The target is thioredoxin from Weeksellaceae.

Target sequence: MDLLEKIQSDKFYLIDFYAAWCAPCKMQVEILDDLQTKLPNHVEIIKIDVDLDKLNTIQFDAMYQVQGVPTLMLFHQGKLLWKHYGVKFGDDLLTIINQHVNN

Starting binder sequence: GAYPFKPSPFLSIEDLKRDPDFPEWLKEYIRERIRSKKTKLSKDELRILKRILALLERNEGSPDMKPYSEVVKELRKVIEESEAQ

Folding the sequences together gives this model.
Amino acid sequence: MDLLEKIQSDKFYLIDFYAAWCAPCKMQVEILDDLQTKLPNHVEIIKIDVDLDKLNTIQFDAMYQVQGVPTLMLFHQGKLLWKHYGVKFGDDLLTIINQHVNN
Amino acid sequence: GAYPFKPSPFLSIEDLKRDPDFPEWLKEYIRERIRSKKTKLSKDELRILKRILALLERNEGSPDMKPYSEVVKELRKVIEESEAQ
Repeated sequence: MDLLEKIQSDKFYLIDFYAAWCAPCKMQVEILDDLQTKLPNHVEIIKIDVDLDKLNTIQFDAMYQVQGVPTLMLFHQGKLLWKHYGVKFGDDLLTIINQHVNN
Repeated sequence: GAYPFKPSPFLSIEDLKRDPDFPEWLKEYIRERIRSKKTKLSKDELRILKRILALLERNEGSPDMKPYSEVVKELRKVIEESEAQ
């Protein structure tokens, strides 16, 4: 998947950069799976394994500074709206996403 | 071998053993929560932290889990204080 091309669309993309060896990343994945049931169709969650998808990881690190795992990034129409290194819980994520979607 | 099945999305005891940095990460996370003067955990946060606590308590006797011995006490306290509000 060409992630840089995908994020250019009209949808909102919440991207989670994670690794299989990362325990906090498993917390984040669980949070995102639960959050997905509460999000509207124009918000899509994308999960990127930094060890398996090295091309997208290297490109996004160079452009937006992934810095470590887990890292969340919110995109709309190719624009980085919000970034967070570390775990972010679903109630906070929903608030953040709704703020950007409604603006 | 290969990966004959899809890995579980839920945090497991194997994930805790695999990540040598997680005990310190969890300790720092709890300290940040206490420092923020917000003792009430969100519903989502509480659910996940309680699952982690249950994993830690079920495996406390294992030598591999010694790095978690101190943080288990702190995690239990934070959860109990949040539920008391």

All structures and binding outcomes here are computed, not measured.

## Variant 1

What do D19S and S42N do to the starting binder?

Prediction: The calculation disfavors them, and no reliable binding pose emerges. The binder's loop residue Asp19 rests on target Ala23 and hydrogen-bonds to its backbone, which a shorter serine may not reach. Ser42 only grazes target Asp91, but its edit could also contribute.

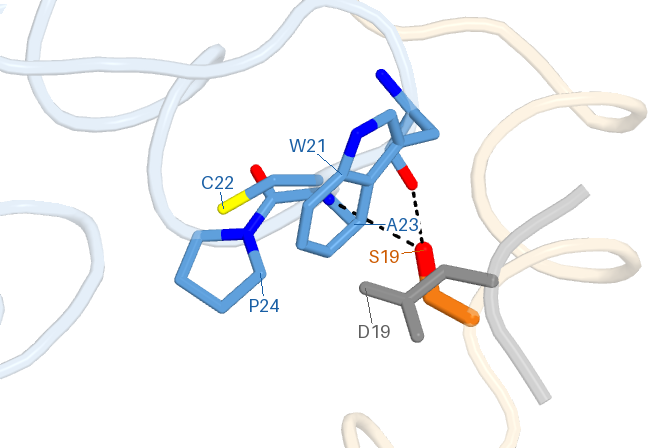
D19S beside target Trp21, Cys22, Ala23 and Pro24, with the old side chain gray, the new one orange and target residues blue. These views use one predicted model apiece and draw its polar contacts as dashes; the discussion ignores those that don't recur across predictions.

## Variant 2

How does D15N fare alongside S42N?

Prediction: This pair is strongly disfavored, with no dependable pose. Asp15, in the binder's first helix, forms a salt bridge with target Lys26. Neutral asparagine cannot supply that charge, a plausible cost, though S42N clouds the attribution.

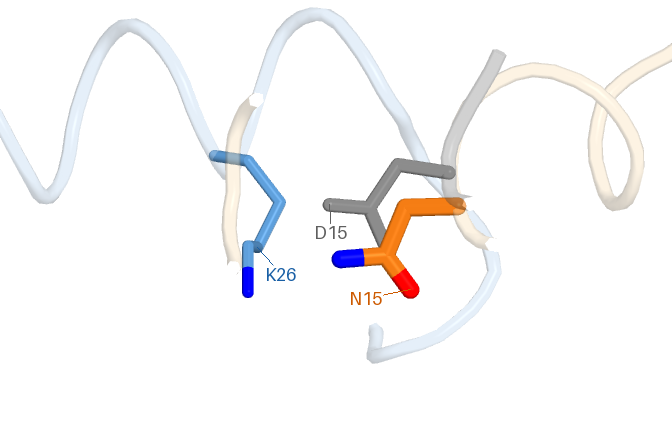
D15N near target Lys26, overlaid on the earlier design's pose.

## Variant 3

What follows from F10Y and M65L?

Prediction: The calculation strongly favors them, and this becomes the current lead. In the binder's opening loop, Phe10 lies against target Glu30. Tyr10 also reaches target Val29 and Asp33, hydrogen-bonding to the latter. Binder position 65 has no steady target contact as either residue. The new contacts may help, but neither edit can be credited separately.

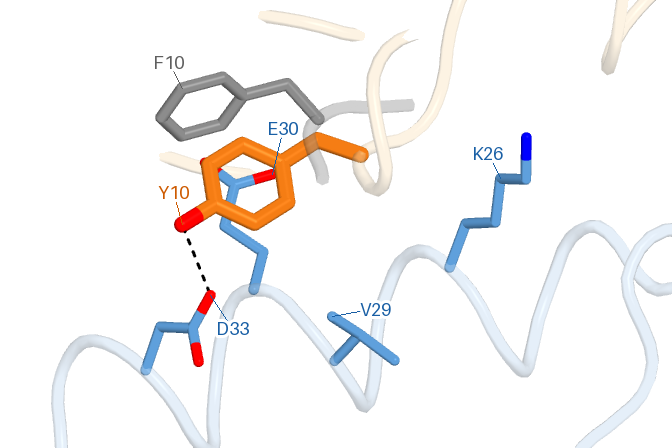
F10Y among target Lys26, Val29, Glu30 and Asp33.

## Variant 4

How does the current lead respond to D19V and D44L?

Prediction: The variant is heavily disfavored and cannot be placed with confidence. Binder Asp19 hydrogen-bonds to the backbone of target Ala23, while Asp44, in the third helix, bonds to that of target Gly90 and touches Phe89. Hydrocarbon side chains cannot form such bonds, so either attachment may be lost.

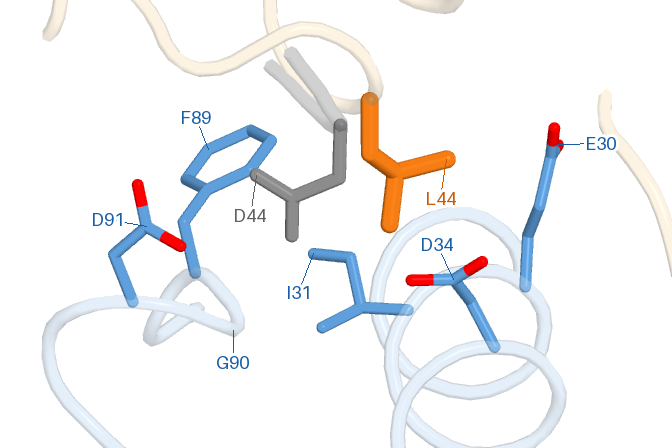
D44L near target Asp34, Phe89, Gly90 and Asp91.

## Variant 5

What is the effect of L16I with R33K?

Prediction: The pair is favored and carried forward in the current lead. These positions, in the binder's first and second helices, make no steady target contact before or after. Elsewhere, binder Asp44 approaches the like-charged target Asp91, and binder Ile48 leaves target Glu30. The contacts do not explain the gain.

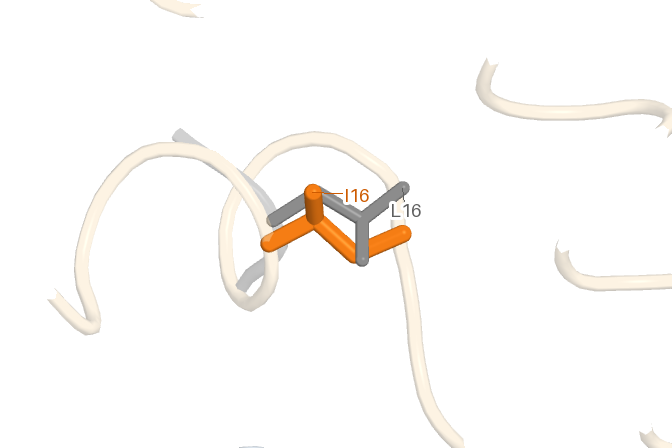
L16I, with no target residue close enough to draw.

## Variant 6

What happens with W25V and D44G?

Prediction: The calculation disfavors this combination. Trp25, in the binder's second helix, spans target Pro24, Met27 and Val87, whereas valine reaches only Pro24. Gly44 gives up the aspartate's contacts with target Phe89 and Gly90. Binder Leu26 and Tyr29 now meet Met27 as Ile48 leaves it, apparently too little to compensate.

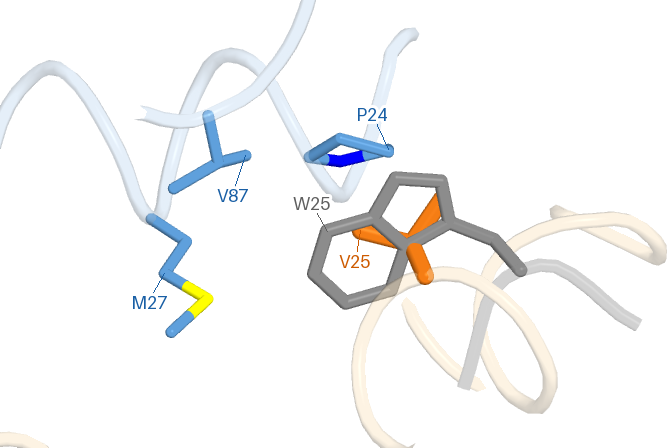
W25V beside target Pro24, Met27 and Val87.

## Variant 7

How do P9L and L11E compare with the current lead?

Prediction: They are disfavored by a wide margin, leaving the pose uncertain. Binder Pro9 skims target Lys26 and Val29, while Leu11 nestles against Ala23 and Lys26. Removing proline may loosen the loop, and glutamate may suit leucine's packing site poorly despite the nearby lysine.

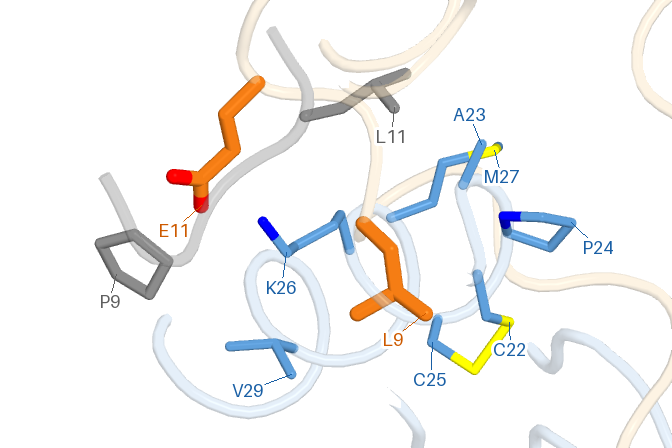
L11E and P9L near target Ala23, Lys26 and Val29, overlaid on the earlier design's pose.

## Variant 8

What comes of Y10F together with I48V?

Prediction: The result is strongly disfavored, without a trustworthy pose. Phenylalanine removes binder Tyr10's hydroxyl, while valine shortens Ile48, which sits in the third helix against target Met27, Ile31 and Phe89. The starting binder docks with Phe10, so thinner hydrophobic packing at 48 is a reasonable but unproven suspect.

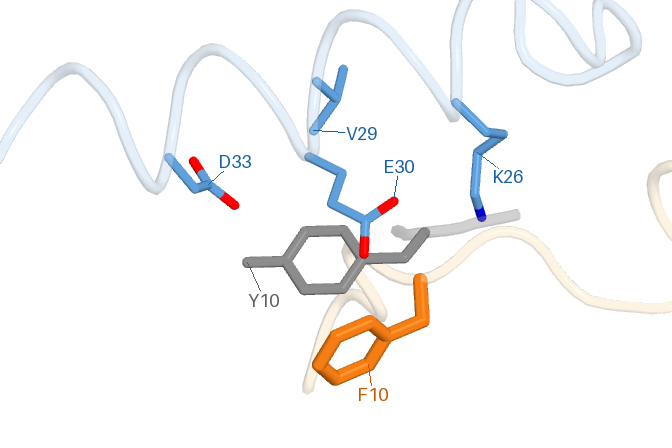
Y10F among target Lys26, Val29, Glu30 and Asp33.

## Variant 9

Where do D19M and Y29M leave the design?

Prediction: The calculation strongly disfavors them. Binder Met19 touches target Ala23 and Pro24 but lacks the aspartate's backbone hydrogen bond. In the second helix, Met29 keeps Tyr29's contact with target Phe89 and adds Met27, which binder Ile48 leaves. The added contacts may be poor substitutes for a hydrogen bond and aromatic packing.

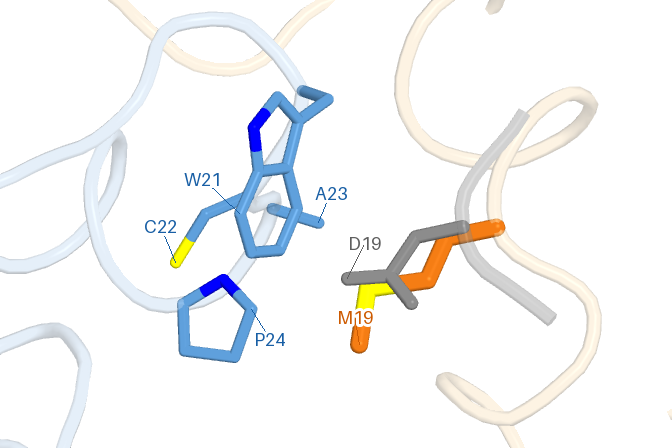
D19M beside target Trp21, Cys22, Ala23 and Pro24.

## Variant 10

What do the adjacent edits D44W and E45Q produce?

Prediction: This variant is sharply disfavored, and its placement is unreliable. Binder Asp44 and Glu45 both lean on target Phe89. Glutamine preserves glutamate's shape without its charge, while bulky tryptophan may crowd the site and break Asp44's bond to target Gly90. Either could matter.

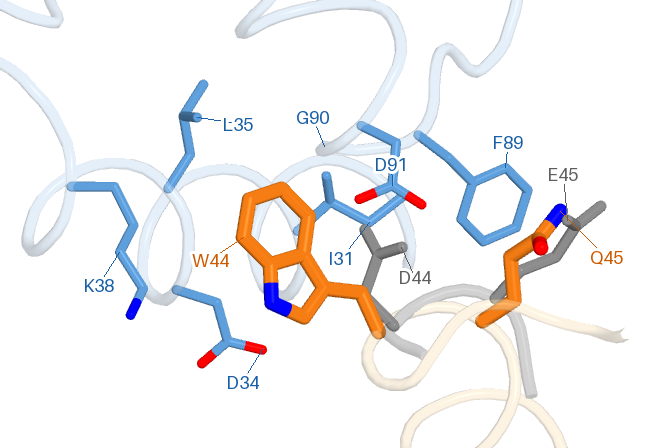
D44W and E45Q near target Asp34, Phe89, Gly90 and Asp91.

## Variant 11

How is E45D with R47M judged?

Prediction: The calculation weighs heavily against the pair and finds no secure pose. Arg47, in the binder's third helix, makes a salt bridge with target Glu30 that methionine cannot. Shortening binder Glu45 may also reduce its packing against target Phe89.

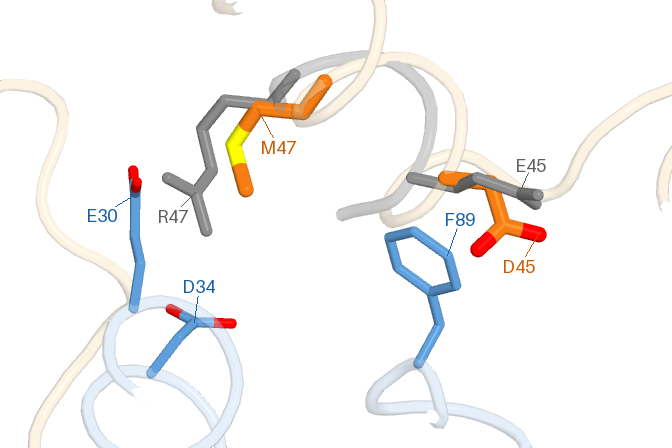
R47M and E45D near target Glu30, Asp34 and Phe89, overlaid on the earlier design's pose.

## Variant 12

What results from F22Y and I52V?

Prediction: Together they are strongly disfavored, with no convincing pose. Phe22, in the binder's second helix, covers target Ala23, Pro24 and Met27, and Ile52, in the third, also meets Met27. An added hydroxyl may fit this nonpolar patch badly, and valine may leave a gap.

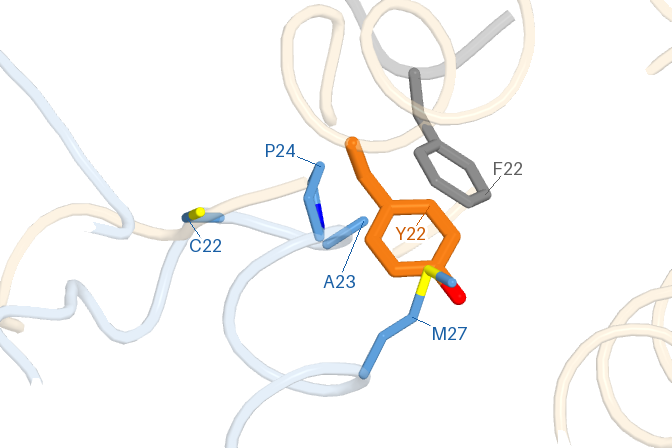
F22Y near target Ala23, Pro24 and Met27, overlaid on the earlier design's pose.

## Variant 13

What does K6S do on its own?

Prediction: The calculation is essentially indifferent, so the current lead stays. Neither lysine nor serine at this binder loop position holds a steady target contact, which probably explains the tolerance. Binder Ile48 regains contact with target Glu30, without evident benefit.

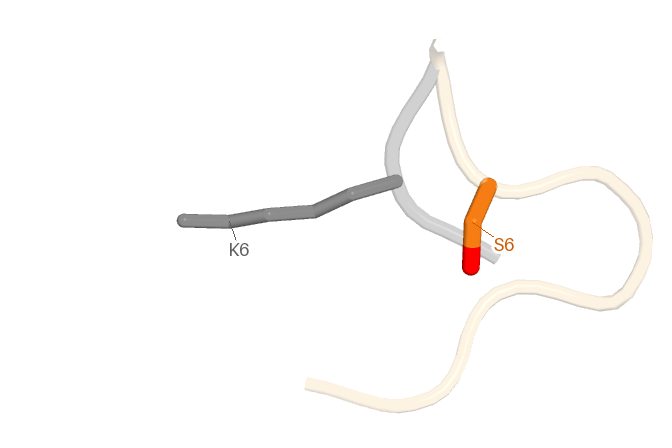
K6S, with no target residue close enough to draw.

## Variant 14

And L11Y alone?

Prediction: It is strongly disfavored, and the pose becomes uncertain. Here the cost belongs to a single edit. Binder Leu11 fits against target Ala23 and Lys26, where tyrosine may be too large or too polar. Together with the earlier L11E variant, this suggests a need for a compact hydrophobic side chain.

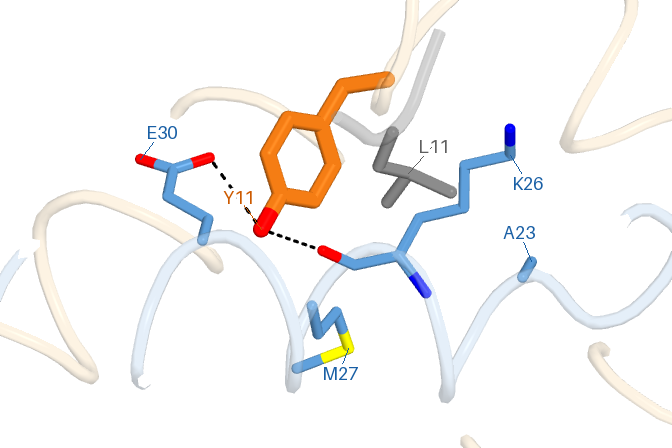
L11Y among target Ala23, Lys26, Met27 and Glu30.

## Variant 15

How do Y10H and D44Y perform?

Prediction: They are heavily disfavored, yielding no reliable pose. Histidine puts a smaller, polar ring where binder Tyr10 meets target Val29, Glu30 and Asp33. Tyrosine adds bulk where binder Asp44 bonds to target Gly90. Every variant replacing Asp44 is disfavored, though each carries another edit.

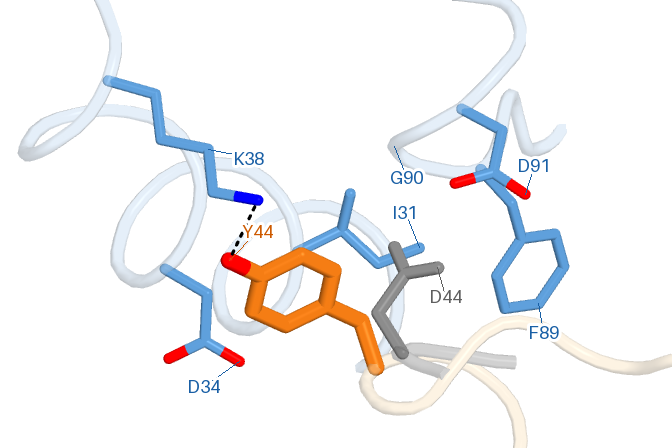
D44Y near target Asp34, Phe89, Gly90 and Asp91.

## Variant 16

What does Y10L change?

Prediction: The calculation favors it, making this the current lead. Binder Leu10 keeps the contact with target Glu30 but gives up Val29 and the hydrogen bond to Asp33. The backbone of binder Ser8 now bonds to Asp33, and binder Ile48 touches Glu30. The smaller side chain may let the loop settle better, and tyrosine's hydrogen bond is evidently dispensable.

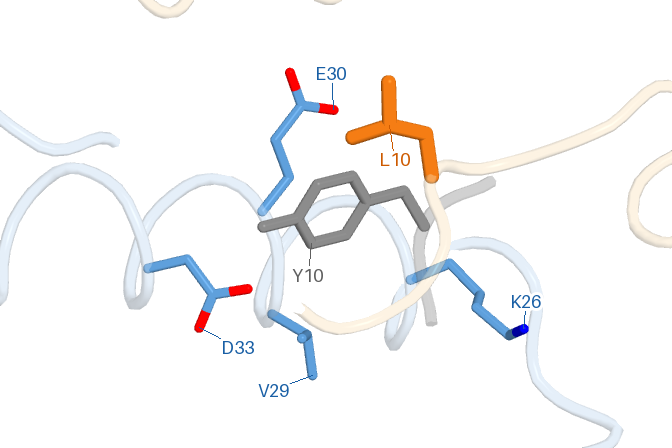
Y10L among target Lys26, Val29, Glu30 and Asp33.

## What the predictions favor

The best design is variant 16, which carries F10L, L16I, R33K and M65L. The calculation strongly favors it over the starting binder and models its interface with confidence.

Final binder sequence: GAYPFKPSPLLSIEDIKRDPDFPEWLKEYIREKIRSKKTKLSKDELRILKRILALLERNEGSPDLKPYSEVVKELRKVIEESEAQ

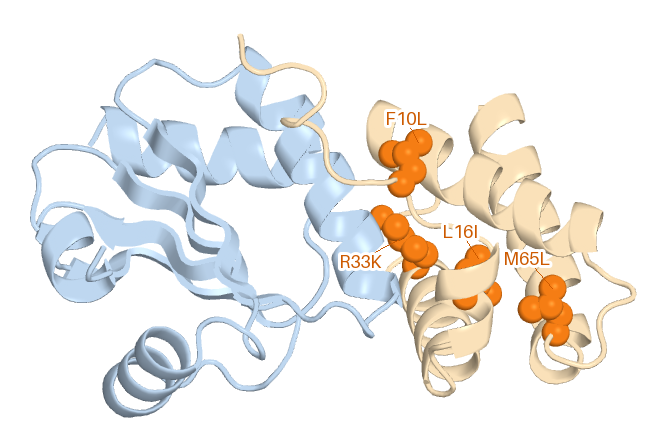
The final complex, with the target pale blue, the binder pale orange and side chains that differ from the start as orange spheres.

The predictions favor hydrophobic cover over the target's Ala23, Pro24, Met27, Ile31 and Val87, supplied by binder Leu11, Phe22, Trp25, Ile48 and Ile52. Binder Tyr29, Asp44 and Glu45 lie against target Phe89. At binder position 10, leucine against target Glu30 is preferred to tyrosine.

Around this core, the favored designs match charges: binder Asp15 pairs with target Lys26, and binder Arg47 and Arg51 with target Glu30. Short acidic side chains at binder positions 19 and 44 hydrogen-bond to the target backbone at Ala23 and Gly90.

The predictions argue against shrinking the core side chains, putting tyrosine or glutamate at 11, adding a hydroxyl at 22, neutralizing the salt bridges, or replacing Asp19 or Asp44. Only the warning against Tyr11 rests on an isolated edit, so the others are inferences from pairs.